Designing a nanobody against an Oxalobacteraceae DUF2384 protein

This site poses two chemical problems at once. Its helices expose tryptophans and other greasy side chains that need covering, while the adjoining loops offer backbone groups that need hydrogen-bond partners. The target is a DUF2384 domain-containing protein from Oxalobacteraceae, and the binder is a nanobody. All structures and binding effects here are computed, not measured, and may be mistaken.

Target sequence: MTSATASKIPLPELESAIETLAIQVFKMVQESGNPAGFDASSWVRHWIHLPLPALGGKTPASYLSSSEGRRFISNVLAMTQSGAYA

Starting nanobody: DVQLVESGGGSVQAGGSLRLSCAASGRTEFILLMAWFRQAPGKEREFVVAIKRRGGSTSYADSVKGRFTISVDNAKDTVYLQMNSLKPEDTAVYYCAAGPLLSVGEEWFQYWGLGTQVTVSS

The two are predicted to dock like this:
Amino acid sequence: MTSATASKIPLPELESAIETLAIQVFKMVQESGNPAGFDASSWVRHWIHLPLPALGGKTPASYLSSSEGRRFISNVLAMTQSGAYA
Amino acid sequence: DVQLVESGGGSVQAGGSLRLSCAASGRTEFILLMAWFRQAPGKEREFVVAIKRRGGSTSYADSVKGRFTISVDNAKDTVYLQMNSLKPEDTAVYYCAAGPLLSVGEEWFQYWGLGTQVTVSS
């Protein structure tokens, strides 16, 4: 069986999206703790396939086929950092 | 692909202490944040405390600051909640939560335990 419905994303665009999100989440971990040993790329590859309640059960990967979807997912990730702790 | 099991709940008199544990199993390497929430009968579930697994920074609800302390043992994939100076208003079901994101909003936690009852009598 080939990859899921998210496989409509060309492989180079998917890899670029993963790299961009990995840079982003690495900065988030660095700003909020200790990034030593954190594999941001592996984390993103895992995270984008998780159904998220905040997305109505959809996965981040299901949004990565367009530039608008990639921007939306980056904003979702960024929003989780702002105001996260009081 | 992650399971959370709470333990350590029980009954205690006001002023007493309890220590809750939450053991995580499965694909835990992707969890960045672990937290405790609680729900008293007839009330909405509320945030109590969170800890970032990397670096150990913590966030506490105002109502528990100075009385509750969260810690993590990453070798055992377990978080602990030391609850001191307990009050009757701390009576609730306490839920362990975990997720890949760094937000304490309830909707961002992917995994939840079934909860453990804490009862504080006056």

Numbering runs sequentially along each chain, not by an antibody scheme. Residues are the binder's unless marked as the target's. Each design is made from, and compared with, the running best, initially the starting nanobody.

1. Is L32→G/L33→V/K52→Q something I'd regret ordering, binding-wise? Prediction: Probably; binding gets far worse. In the starting design, CDR1's L32 lies against target F38 and W43, CDR2's K52 meets target S32 and Y85, and L33 has no lasting contact. The variant cannot be placed reliably on the target. Glycine may leave the aromatic rings uncovered, but no single change can be blamed.

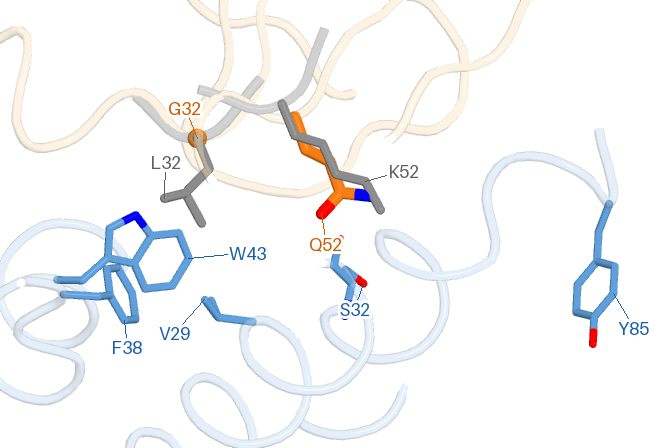
K52→Q and L32→G near target S32, F38, W43 and Y85, with old side chains gray, new ones orange and target residues blue. In every panel, a dashed line is a polar contact in that particular model; the description keeps to bonds found in a majority of the models.

2. Is I51→L expected to be affinity-enhancing or affinity-reducing? Prediction: Neither. This CDR2 position makes no consistent contact with either isomer, which probably explains the tolerance. R54 picks up target V29 to no evident benefit, and I51 stays.

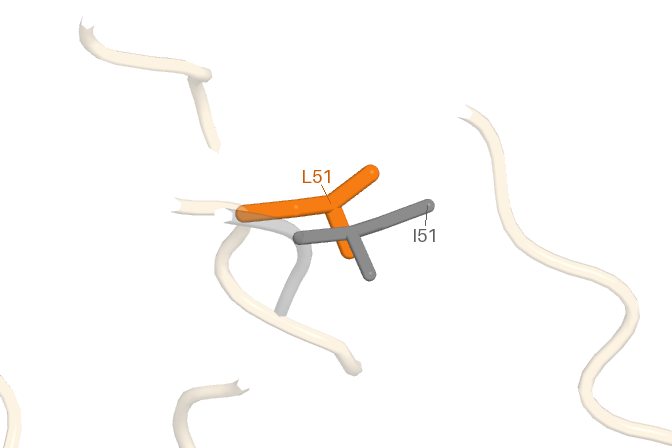
I51→L, with no target residue near enough to draw.

3. Give a verdict on R54→K: tighter, looser, or same binding? Prediction: Looser. In CDR2, R54 hydrogen-bonds to the backbone of target N34 and A36 and rests against target F38. With lysine, no dependable binding arrangement emerges. The charge is preserved, so what matters is probably arginine's flat guanidinium group, which can bridge neighboring carbonyls. R54 stays.

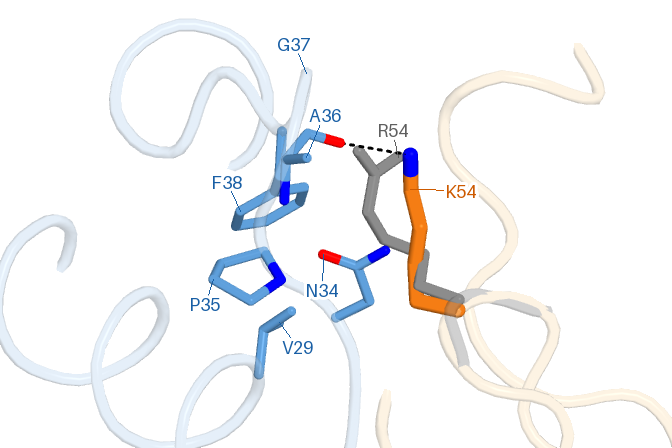
R54→K beside target N34, P35, A36, G37 and F38.

4. Would I regret ordering G105→L, binding-wise? Prediction: No, it improves binding. Glycine at this CDR3 position has no regular partner, and leucine only grazes target A84. So light a contact hardly explains the gain; replacing a flexible glycine may steady the loop. This becomes the running best.

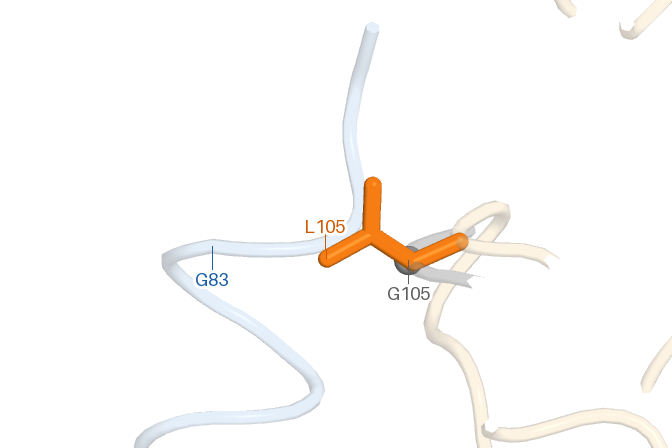
G105→L near target G83.

5. Should W108→F enhance or reduce affinity? Prediction: It is expected to reduce it. In CDR3, W108 covers target A54, V76, M79 and T80. The variant docks differently, with phenylalanine against target W43, W47 and T80. The smaller ring may be unable to hold the original arrangement in this setting, and the change is dropped.

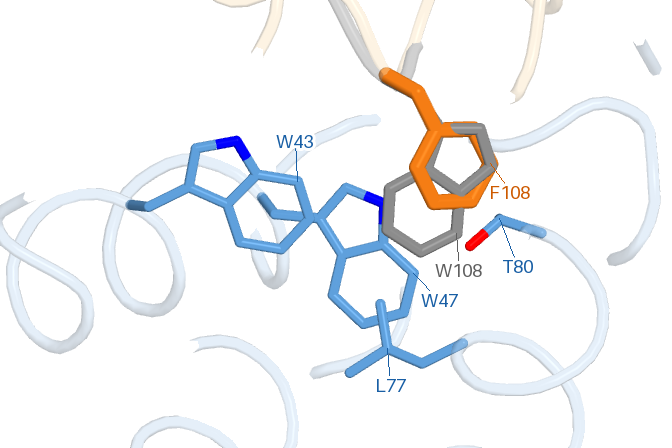
W108→F among target W43, W47, L77 and T80, with the old binder overlaid on the new pose.

6. Does G56→S make binding tighter, looser, or the same? Prediction: About the same. Neither residue engages the target from this CDR2 position, so the added hydroxyl apparently has nothing to do. New contacts from K52 to target Y85 and from V104 to target A84 bring no clear advantage. G56 stays.

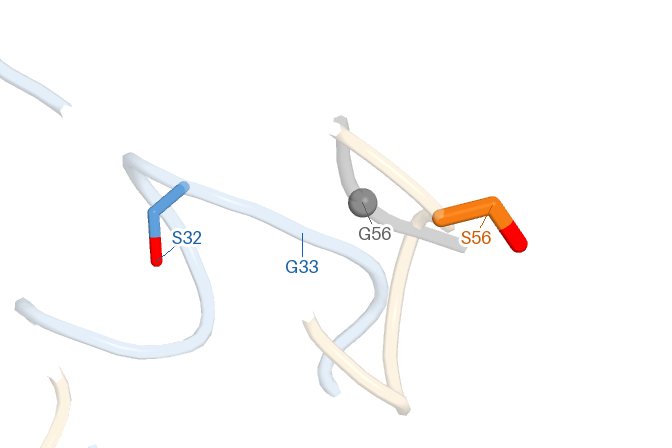
G56→S near target S32 and G33.

7. Is F30→Y/P100→L/L102→F an order I'd regret? Prediction: No, binding improves. In CDR1, tyrosine keeps phenylalanine's contacts with target S42, W43 and H46, and its hydroxyl adds a hydrogen bond to target S42. In CDR3, L100 gives up proline's backbone hydrogen bond to target W43 but extends from target W43 and W47 to L50. F102, like leucine, meets target M28, and E107 gains a backbone hydrogen bond with target A54. Both the added hydrogen bonds and wider greasy coverage could help, though credit cannot be divided. All three changes enter the running best.

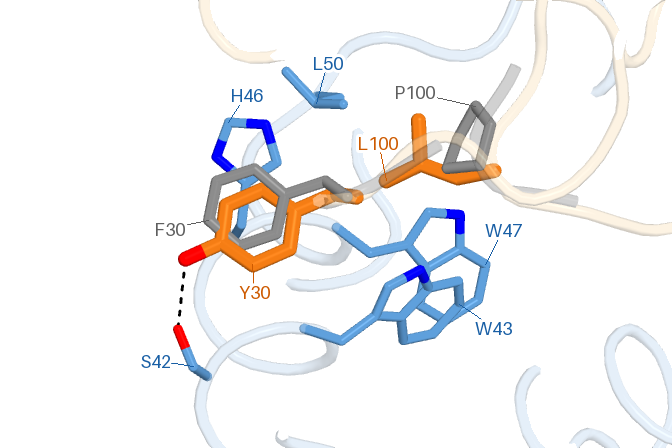
F30→Y and P100→L against target S42, W43, H46, W47 and L50.

8. On this background, is W108→F expected to enhance or reduce affinity? Prediction: Expected to enhance it. Tryptophan here touches target L52, A54 and V76; phenylalanine keeps the first two and trades the last for target T80, while L101 also reaches target L52. Unlike in design 5, the ring stays on the same patch. Perhaps the changes from design 7 hold the binder in place, letting a smaller ring fit well. F108 joins the running best.

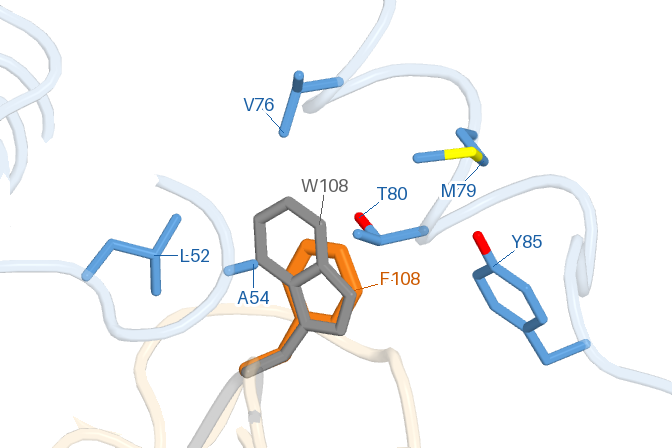
W108→F among target L52, A54, V76, M79 and T80.

9. What is the verdict on S59→N: tighter, looser, or same? Prediction: About the same. Serine at this CDR2 position has no stable partner. Asparagine reaches target Y85 but forms no hydrogen bond, so its amide may be going unused. The running best is unchanged.

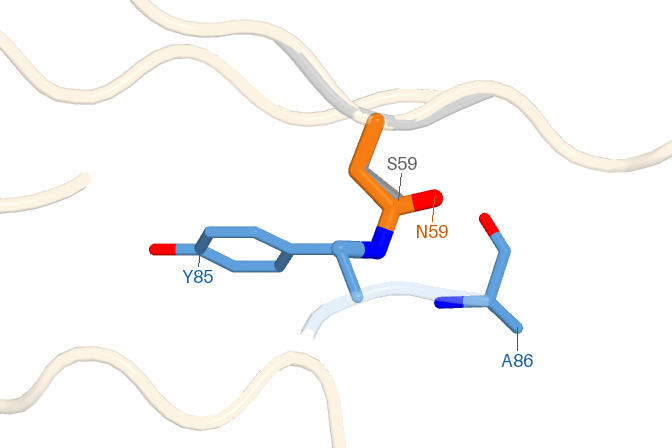
S59→N near target Y85 and A86.

10. Is G55→S something I'd regret ordering? Prediction: Not really; binding is essentially unchanged. Glycine in CDR2 skims target S32, G33 and N34, and serine is similarly peripheral. R54 gains a backbone hydrogen bond to target N34 while K52 loses its bond to target S32, possibly an even trade. G55 stays.

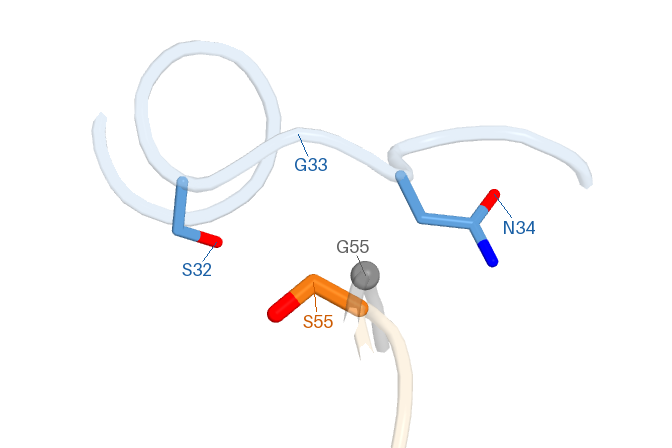
G55→S beside target S32, G33 and N34.

11. Is Y111→F likely to be affinity-enhancing or affinity-reducing? Prediction: Neither. Tyrosine at the end of CDR3 only brushes target H46 and L50, and phenylalanine settles more fully against target L50. The hydroxyl seems dispensable and the closer contact of little value. Y111 stays.

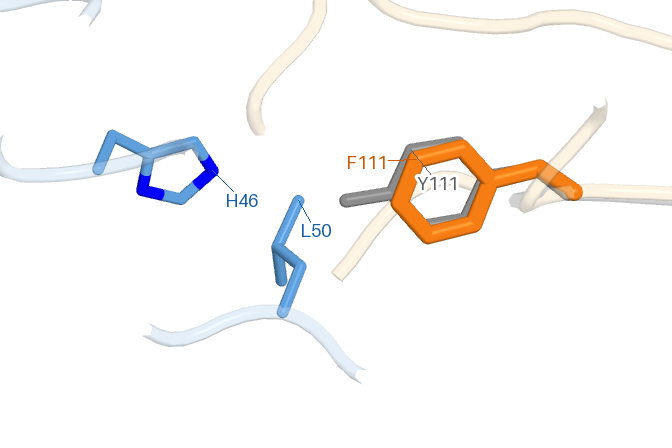
Y111→F near target H46 and L50.

12. Give a verdict on S59→N/S103→N/V104→S: tighter, looser, or same binding? Prediction: Tighter. N59 now hydrogen-bonds to target S82. In CDR3, position 103 moves from target T80 to M79 and Q81. Where V104 had no firm contact, serine pairs backbone to backbone with target Q81 and hydrogen-bonds to the backbone of target G83. Framework F47 also gains target G83 and A84, and L101 trades target L52 and T80 for L77. Small polar side chains plausibly suit this loop's exposed backbone. Since S59→N alone was neutral, the gain seems to need one or both CDR3 changes. All three enter the running best.

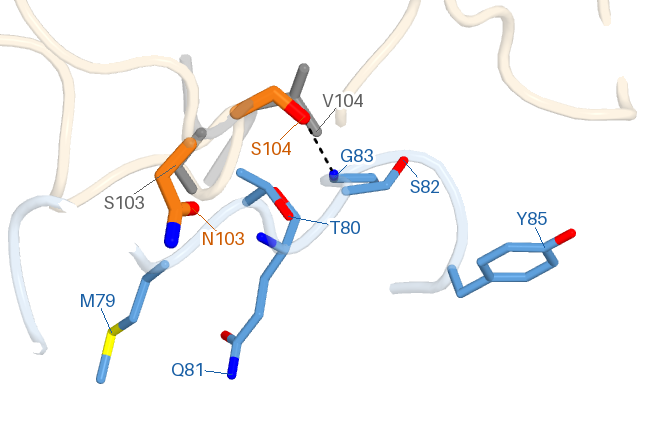
S103→N and V104→S along target M79, T80, Q81, S82 and G83.

13. Would I regret ordering K52→R? Prediction: Not really; binding stays about level. Both basic side chains hydrogen-bond to target S32, so either donor seems adequate here, unlike at position 54. L105 adds a contact with target A86, without clear benefit. K52 stays.

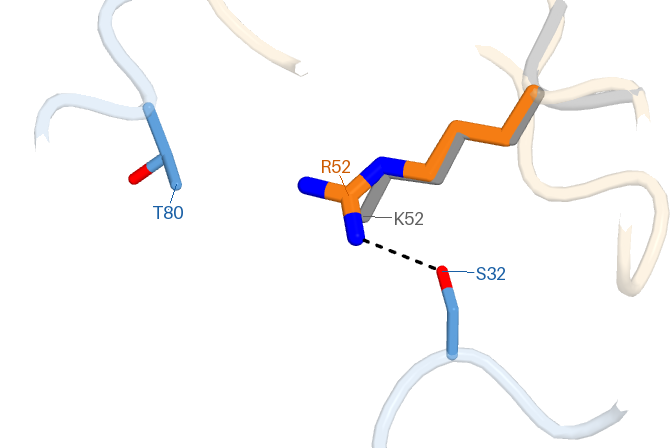
K52→R near target S32 and T80.

14. Is Y30→V/L101→T/S104→N expected to enhance or reduce affinity? Prediction: Expected to reduce it greatly. Valine still meets target W43 and H46 but loses the hydrogen bond to target S42. Threonine abandons leucine's place against target W43, W47 and L77 for a backbone partner at target T80. N104 touches target Y85 instead of bonding to target Q81 and G83. The binder shifts, and a new hydrogen bond from R27 to target H46 apparently cannot offset these combined losses. The changes are dropped.

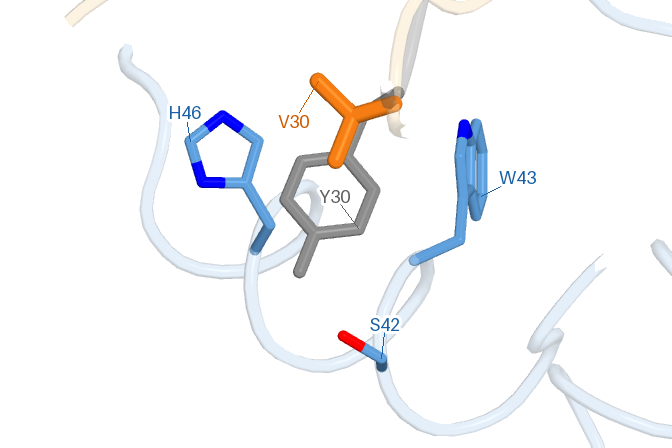
Y30→V beside target S42, W43 and H46.

15. Tighter, looser, or the same with R27→N/N103→S/S104→T? Prediction: Looser. Position 27 in CDR1 only grazes target H46 either way. S103 loses asparagine's contacts with target M79 and Q81, and T104 loses serine's hydrogen bonds to target Q81 and G83. F47 and N59 also let go of that loop. Polarity alone therefore seems insufficient; length and branching may matter too, though no change is isolated. None is kept.

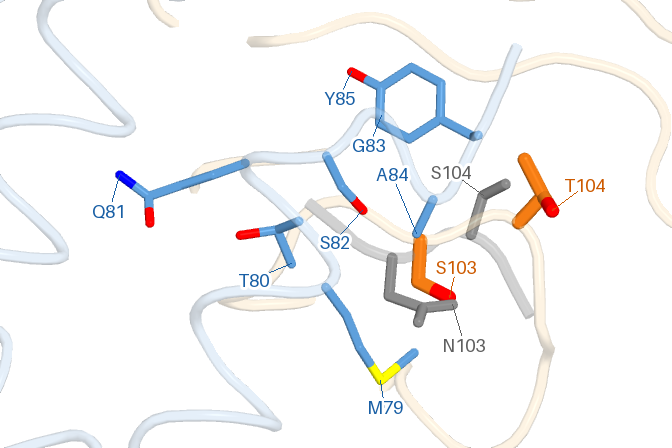
N103→S and S104→T along target M79, Q81, G83, A84 and Y85.

16. Is G55→Y/L101→M/L105→W something I'd regret ordering, binding-wise? Prediction: Probably; binding gets much worse. Tyrosine makes fuller contact than glycine with target S32 and reaches target G33. Methionine keeps target W47 and L77 but exchanges target W43 for V76. Tryptophan loses leucine's contact with target Q81 and merely skims target G83 and Y85, while N59's hydrogen bond disappears. Bulky rings at the edges, an altered fit at the center, or both could be responsible. The running best stands.

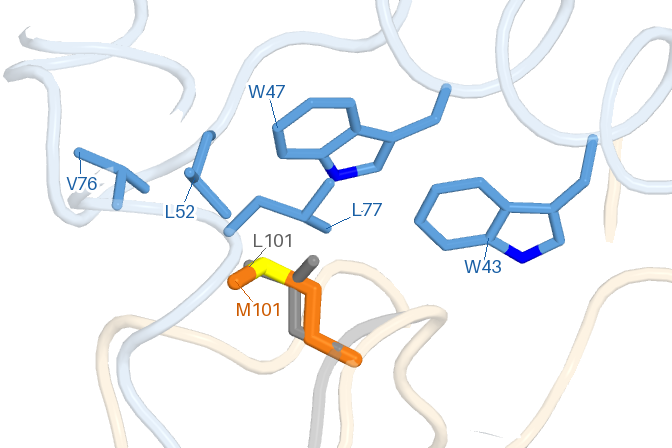
L101→M among target W43, W47, L52, V76 and L77.

17. Should Y30→F/L32→M/L100→F enhance or reduce affinity? Prediction: It is expected to reduce it sharply. Removing the hydroxyl at 30 removes the hydrogen bond to target S42. M32 keeps target W43 but swaps target V29 for F38. F100 retains only target W43, losing leucine's reach to target W47 and L50, and L101 slips off target L77. A rigid ring may fit here less well than leucine, although the other changes could share the blame. None is carried forward.

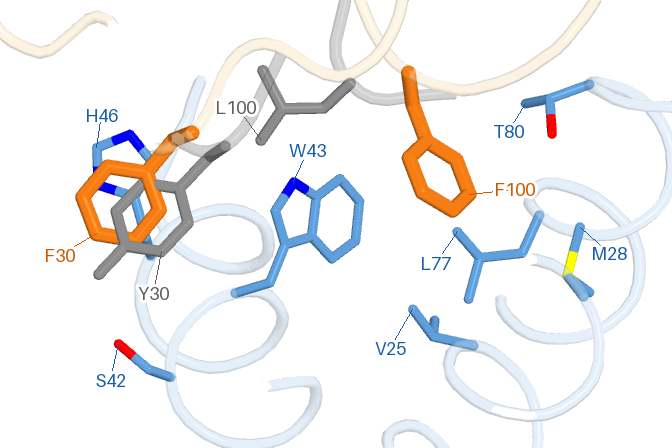
L100→F and Y30→F near target S42, W43, H46 and L77.

18. Give a verdict on L32→M/L101→G/F102→W: tighter, looser, or same binding? Prediction: Far looser. M32 leaves target V29 and W43 for F38. Glycine strips away the side chain that covered target W43, W47 and L77. W102 keeps phenylalanine's contacts with target M28 and V29, loses target S32 and spreads to target V25 and W43. That wider ring probably cannot make up for the gap at 101, but its own effect is unknown. The changes are dropped.

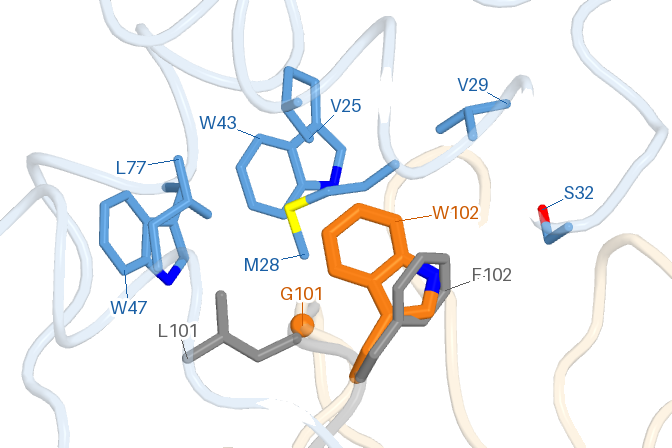
F102→W and L101→G among target V25, M28, V29, W43, W47 and L77.

19. Would I regret ordering Y30→W/L101→I/E107→Y? Prediction: Probably; binding gets far worse. Beforehand, Y30 bonds to target S42, L101 lies against the target's tryptophans, and E107 meets target P53 and A54, pairing with the latter's backbone. The variant yields no trustworthy complex, so its contacts cannot explain the result. Larger rings or isoleucine's branching near the backbone might disturb the fit. None is kept.

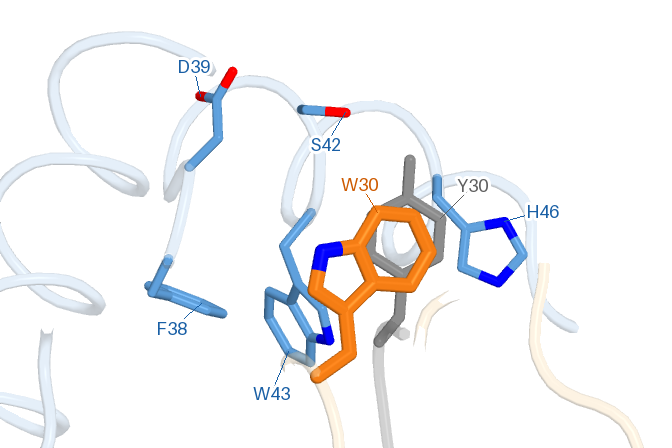
Y30→W near target F38, D39, S42, W43 and H46.

The overall best is design 12, which carries F30→Y/S59→N/P100→L/L102→F/S103→N/V104→S/G105→L/W108→F. It is predicted to bind far better than the starting nanobody, with a confidently modelled interface.

Final nanobody: DVQLVESGGGSVQAGGSLRLSCAASGRTEYILLMAWFRQAPGKEREFVVAIKRRGGSTNYADSVKGRFTISVDNAKDTVYLQMNSLKPEDTAVYYCAAGLLFNSLEEFFQYWGLGTQVTVSS

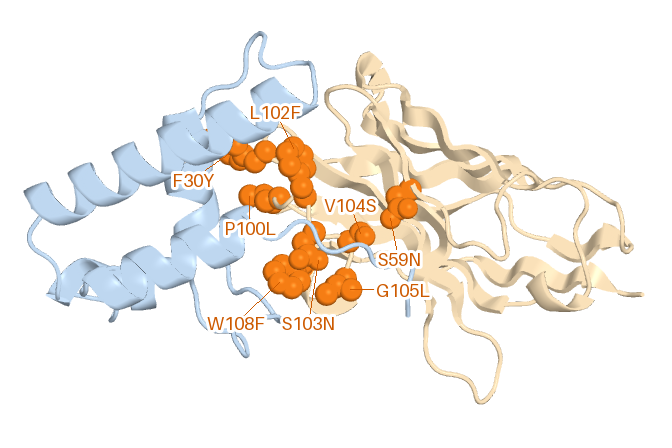
The whole final complex, with the target pale blue, the binder pale orange and side chains that differ from the start as orange spheres.

What does this target want from a binder? At the center, the predictions favor hydrophobic side chains of matching shape: leucines at 32, 100 and 101 around target W43, the latter two also covering target W47, and F102 against target M28 and V29. L105 is favored over glycine, and F108 near target A54 is favored over tryptophan only after the changes of design 7.

Around that center, they favor well-placed hydrogen bonds: Y30 to target S42, R54 to the backbone of target N34 and A36, and E107's backbone to target A54. Lysine or arginine serves at 52. The target's M79 to G83 stretch appears to suit the small polar set N59, N103 and S104.

The predictions argue against lysine at 54 and against disturbing the 103 and 104 pair. Every design replacing L32 or L101 fares far worse, though always alongside other changes, so both are best left alone. The conservative changes tried at 51, 55, 56 and 111 offer no expected gain.